The target is the toxin YoeB from the Patescibacteria group.

Target sequence: MIVLPLSFRLEKYLVKRGLKTKHQKQVKLLSQNLRHPGLHVERLEPKSLGFYSFRLDRQFRVIFVYLPEENAIQIVDITDHYQK

Starting nanobody (numbered sequentially along the chain): QVQLVESGGGSVQAGGSLRLSCAASGTTSDIYALGWFRQAPGKEREGVAALFRASGYAYYADSVKGRFTVSLDNAKNTVYLQMNSLKPEDTALYYCAALVSKSLGILDPSAYDYWGQGTQVTVSA

Every effect described here rests on a computed assessment of a predicted interface, so neither the structures nor the outcomes were measured.

## Mutant 1: Ser55Tyr

Ser55Tyr, in the nanobody's CDR2, ranked worse than the parent sequence, which at this point was the starting design. It replaced a small hydroxyl side chain with a bulky phenol. Neither molecule could be placed on the target with confidence, so there were no reliable contacts to explain the difference, and the parent was kept.

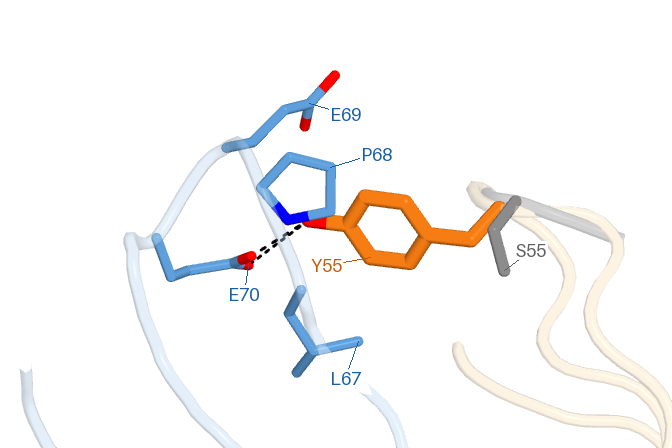
Ser55Tyr near target Leu67, Pro68, Glu69 and Glu70, with the old binder laid onto the new pose, the old side chain gray, the new one orange and target residues blue. The close-ups each come from a single predicted structure, whose polar contacts are dashed; some don't hold up in repeat predictions, and the text doesn't count them.

## Mutant 2: Tyr32Ile, Phe52Leu, Tyr57Lys

The combination of Tyr32Ile in CDR1 with Phe52Leu and Tyr57Lys in CDR2 was computed to be unfavorable. Three aromatic rings gave way to two aliphatic side chains and a flexible cation. The binding mode remained uncertain, and the loss could not be assigned to any one substitution.

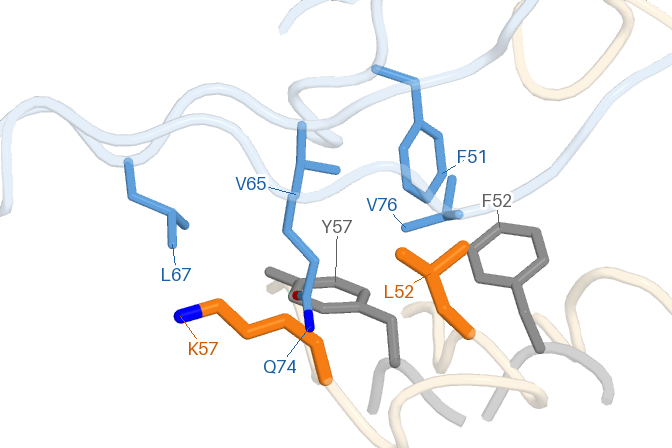
Tyr57Lys and Phe52Leu with target Phe51, Val65, Leu67, Gln74 and Val76.

## Mutant 3: Ala54Lys

Predicted affinity fell with Ala54Lys in CDR2. Lysine can pair with a carboxylate, but it needs room and is costly to immobilize. Without a dependable model of the complex, I could not say whether either consideration applied.

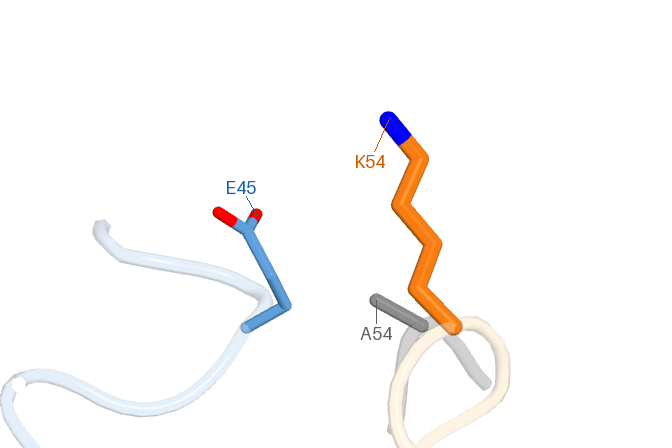
Ala54Lys near target Glu45, with the old binder laid onto the new pose.

## Mutant 4: Tyr32Val

Tyr32Val was inferior by the score. This CDR1 substitution removed both the ring and the hydroxyl, leaving a short, branched hydrocarbon. Like its parent, the mutant had no well-defined position on the target.

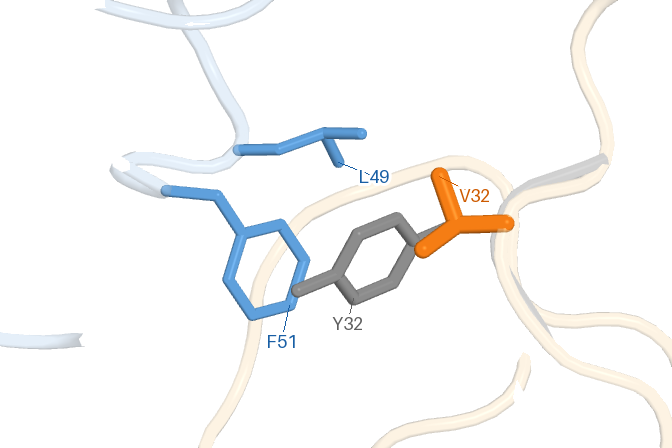
Tyr32Val near target Leu49 and Phe51, with the old binder superposed on the new pose.

## Mutant 5: Leu104Tyr

In CDR3, Leu104Tyr ranked below the parent sequence. Tyrosine offers a broader, flatter surface than leucine, along with a hydroxyl that needs water or a polar partner. The predicted arrangement was too uncertain to show why the exchange fared worse.

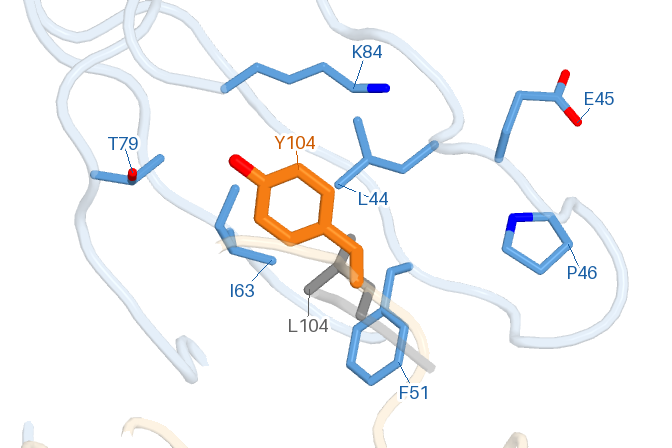
Leu104Tyr with target residues including Leu44, Pro46, Phe51 and Ile63.

## Mutant 6: Ala54Gly

Ala54Gly lowered the predicted affinity. Losing the methyl group gives the CDR2 backbone more freedom, which can make a loop harder to order, although no reliable complex was available to test that idea. Both enlarging and shrinking this residue had now fallen short of alanine.

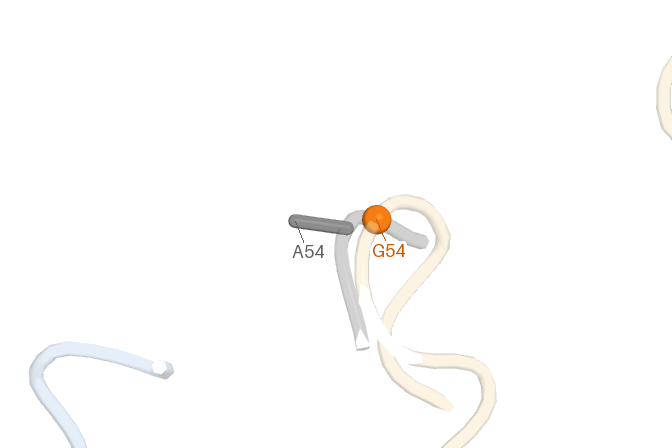
Ala54Gly, with the old binder laid onto the new pose and no target residue close enough to be drawn.

## Mutant 7: Lys102Gly

The CDR3 substitution Lys102Gly was computed to be unfavorable. It removed a positive charge and a long aliphatic stem, and may also have loosened the loop. These effects could not be separated while the docking stayed unresolved.

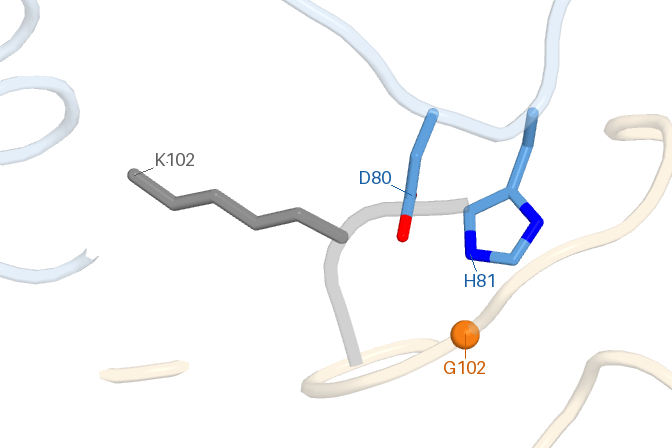
Lys102Gly near target Asp80 and His81, with the old binder laid onto the new pose.

## Mutant 8: Ala54Ser, Tyr57Phe, Leu104Ile

Together, Ala54Ser and Tyr57Phe in CDR2 and Leu104Ile in CDR3 ranked worse. Each was conservative: a hydroxyl added, a hydroxyl removed and a branch point moved. No trustworthy interface emerged, and the result applied only to the set as a whole.

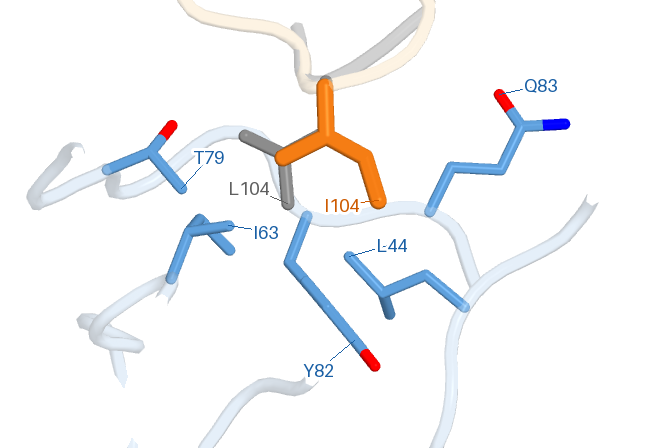
Leu104Ile near target Leu44, Ile63, Thr79, Tyr82 and Gln83, with the old binder superposed on the new pose.

## Mutant 9: Phe52Met

With Phe52Met in CDR2, predicted affinity dropped. Methionine kept the position hydrophobic but traded a rigid ring for a flexible thioether chain. The nanobody's placement was still doubtful, so I could not tie the drop to a particular contact.

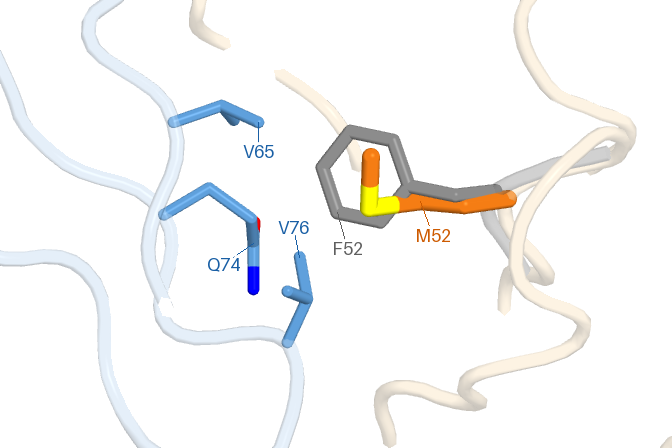
Phe52Met near target Val65, Gln74 and Val76, with the old binder laid onto the new pose.

## Mutant 10: Leu104Ile

Taken alone, Leu104Ile was inferior to the parent by the score. Isoleucine matches leucine in volume but branches closer to the backbone, changing its shape and conformational preferences. With no secure binding mode, I could conclude only that this parent did better with leucine than with isoleucine or tyrosine.

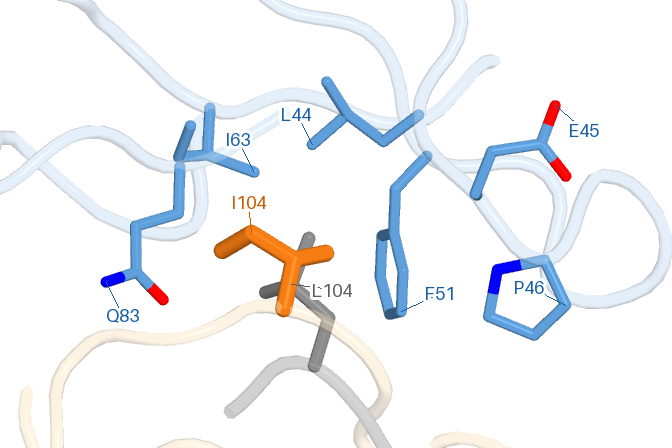
Leu104Ile with target residues including Leu44, Pro46, Phe51 and Ile63.

## Mutant 11: Tyr32Asn, Phe52Tyr, Tyr59Arg

A mutant carrying Tyr32Asn in CDR1 and Phe52Tyr and Tyr59Arg in CDR2 ranked worse. All three made the loops more polar, and Arg59 added a positive charge. Such groups help most when they meet well-placed partners, and the uncertain model established none.

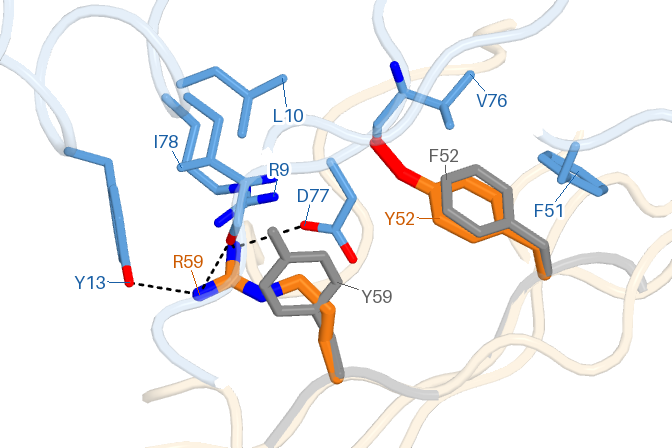
Tyr59Arg and Phe52Tyr near target residues including Arg9, Phe51, Val76 and Asp77, with the old binder laid onto the new pose.

## Mutant 12: Phe52Thr, Ser55Arg, Lys102Arg

Phe52Thr and Ser55Arg in CDR2, combined with Lys102Arg in CDR3, were computed to be unfavorable. The set removed a ring, put a long cation in place of a small residue and exchanged one basic group for another. Again there were no credible contacts to interpret, and the starting design remained the parent sequence.

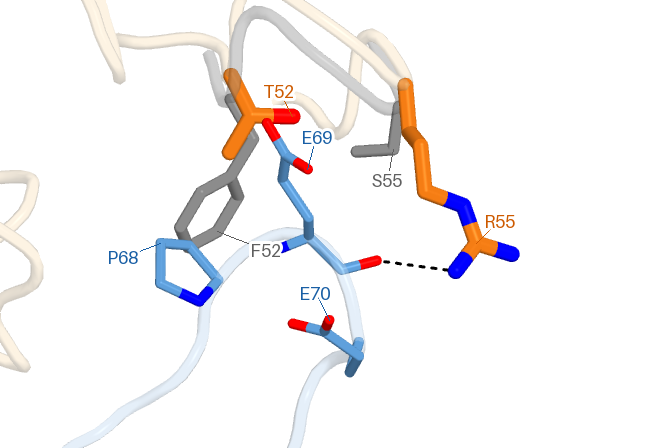
Ser55Arg and Phe52Thr near target Pro68, Glu69 and Glu70, with the old binder superposed on the new pose.

## Mutant 13: Tyr32Arg

Predicted affinity rose with Tyr32Arg in CDR1. Whereas the parent had no reliable binding mode, the mutant was modelled with Arg32 forming a salt bridge to target Asp77 and a hydrogen bond to target Thr79, both on a β-strand. Arginine suits such a site because its long side chain ends in a cation with several hydrogen-bond donors.

Valine here, and isoleucine or asparagine in combinations, had offered neither that charge nor that reach. I inferred that the ion pair helped fix the nanobody in one orientation. This mutant became the parent sequence.

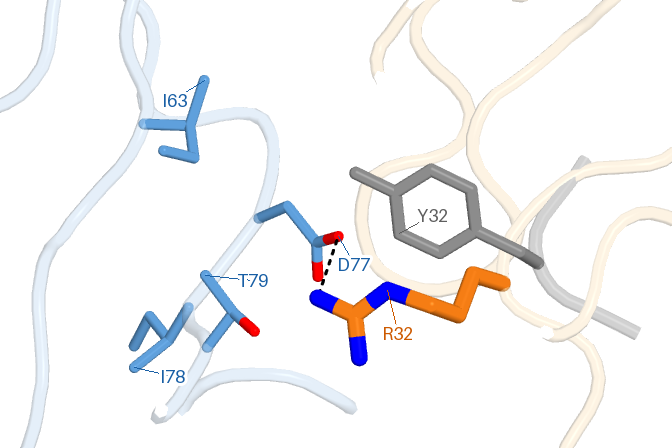
Tyr32Arg with target Ile63, Asp77, Ile78 and Thr79.

## Mutant 14: Gly105Trp

Gly105Trp, in CDR3, ranked better than the Arg32 parent. The glycine had made no consistent contact with the target, whereas the tryptophan lay against Glu45, Pro46 and Lys84 in the target's loops. An indole stacks well on a proline ring and can cover the aliphatic portions of charged side chains. The gain probably came from this added buried surface, and Trp105 was carried forward with Arg32.

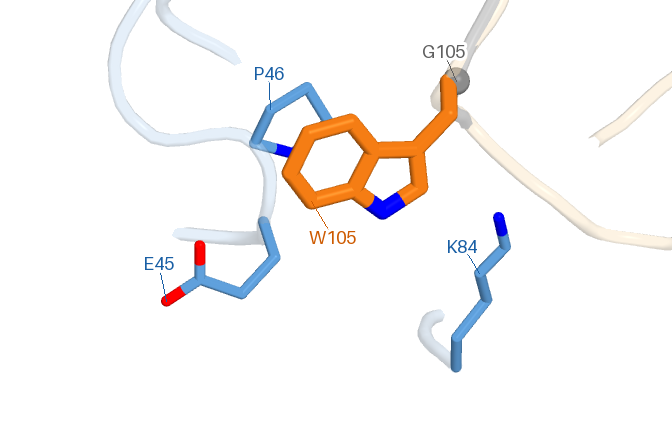
Gly105Trp with target Glu45, Pro46 and Lys84.

## Mutant 15: Ser55His

Ser55His in CDR2 was far inferior by the score. In the parent, Ser55 sat against target Val76 and hydrogen-bonded to its backbone; with histidine, the complex could no longer be modelled confidently. A residue that close to a strand's main chain probably has little room for an imidazole. Tyrosine and arginine, also larger than serine, had appeared here in lower-ranking mutants, though in a different parent and, for arginine, alongside other substitutions. Ser55 stayed.

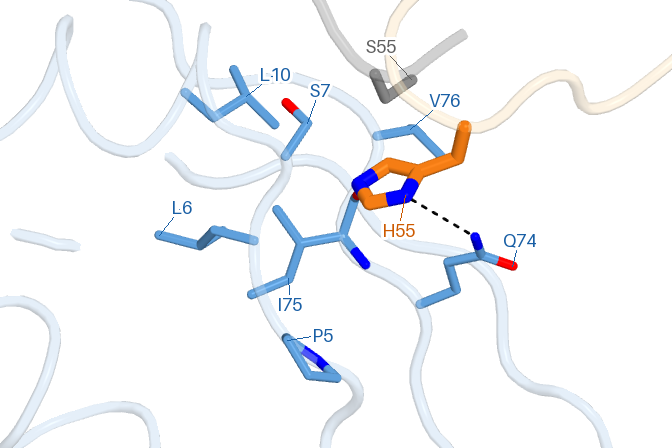
Ser55His with target residues including Ser7, Leu10, Gln74, Ile75 and Val76.

## Mutant 16: Tyr57Ser

Predicted affinity fell sharply with Tyr57Ser in CDR2. The parent's tyrosine had covered Val65, Gln74 and Val76 on the target's strands, and the serine mutant lost any well-defined binding mode. Serine retains a hydroxyl but cannot span those side chains, which suggested that the ring's packing mattered. The earlier lysine and phenylalanine substitutions had come in combinations, so they did not settle whether another large residue could serve. Tyr57 was retained.

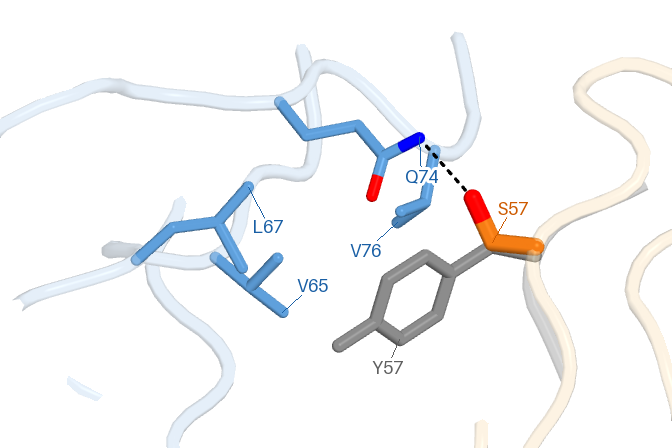
Tyr57Ser with target Val65, Leu67, Gln74 and Val76.

## Mutant 17: Arg53Val, Ala54Ser, Ile106Val

Arg53Val and Ala54Ser in CDR2, together with Ile106Val in CDR3, were computed to be favorable. The nanobody's Arg53 had rested against target Arg9, putting two positive charges close together. Valine only grazed that residue and presumably relieved the repulsion.

Ser54 preserved the alanine's backbone hydrogen bond to target Ser7 and its packing against target Leu10, while adding hydrogen bonds to the target's Val76 backbone and Asp77. Val106, like the isoleucine before it, made only marginal contact with target Leu49. Elsewhere, the nanobody's Tyr59 lost its hydrogen bond to the Leu49 backbone.

Charge relief and the new hydrogen bonds were both plausible explanations, but no substitution was tested alone. Ala54Ser had also been part of the lower-ranking mutant 8, so any benefit may have depended on an already established interface or on its companions. All three substitutions entered the parent sequence.

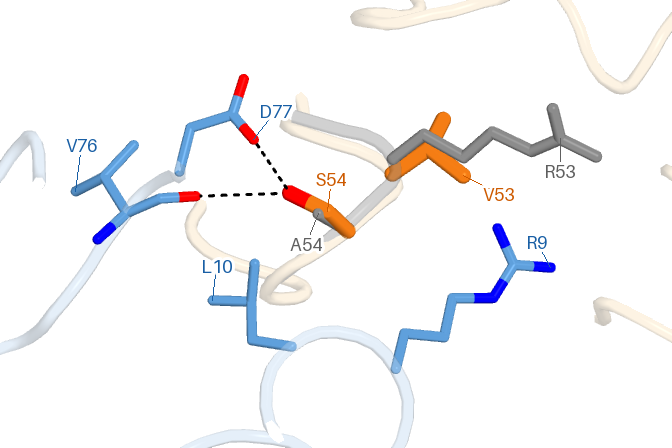
Ala54Ser and Arg53Val with target Arg9, Leu10, Val76 and Asp77.

## Mutant 18: Ala33Val

Ala33Val in CDR1 was superior to the parent by the score. Neither alanine nor valine made a persistent contact with the target, so the interface did not explain the gain. The larger side chain may have steadied the loop beside Arg32, but that was conjecture. The substitution was kept.

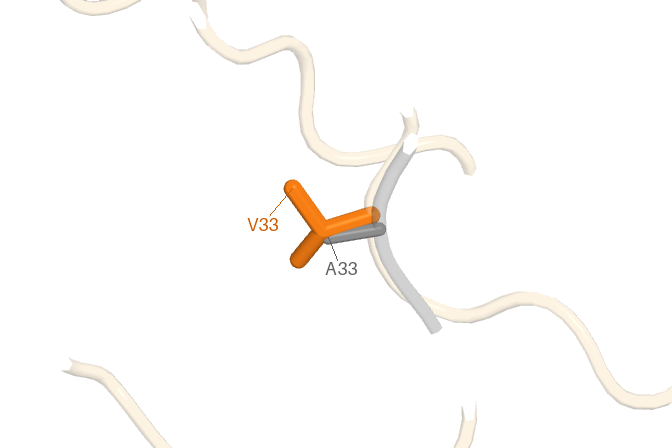
Ala33Val, with no target residue close enough to be drawn.

## The final design and the target's preferences

Mutant 18 was the best design overall, carrying Tyr32Arg, Ala33Val, Arg53Val, Ala54Ser, Gly105Trp and Ile106Val. It ranked far better than the starting nanobody, and its interface was predicted with confidence.

Final sequence: QVQLVESGGGSVQAGGSLRLSCAASGTTSDIRVLGWFRQAPGKEREGVAALFVSSGYAYYADSVKGRFTVSLDNAKNTVYLQMNSLKPEDTALYYCAALVSKSLWVLDPSAYDYWGQGTQVTVSA

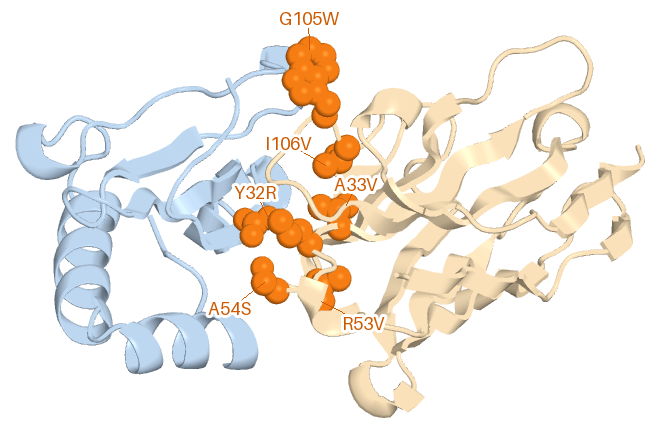
The whole final complex, with the target pale blue, the binder pale orange and the side chains that differ from the start shown as orange spheres.

The predictions favored a binder that covered the target's hydrophobic strand surface and met its nearby acids with cations. On the nanobody, Arg32 paired with target Asp77, while Lys102 paired with target Asp80 and lay against His81. Small hydroxyl side chains suited binder positions 54 and 55, where both serines hydrogen-bonded to the backbone of target Val76 and Ser54 also reached Asp77. The framework residue Asn74 contributed a hydrogen bond to target Arg9.

The packing favored large aromatic or aliphatic side chains. The nanobody's Phe52 and Tyr57 shared target Phe51 and Val76, with Tyr57 extending over Val65 and Gln74, and its Tyr59 rested on target Leu49. In CDR3, Leu104 fitted against target Leu44, Phe51 and Ile63, and Trp105 covered target Glu45 and Pro46. Valine was preferred to alanine at binder position 33, apparently for an indirect reason.

The clearest things to avoid, according to the predictions, were bulk at binder position 55 and a small side chain in place of Tyr57. More tentatively, they favored keeping Phe52, Lys102 and Leu104, and leaving position 53 uncharged where it faced target Arg9.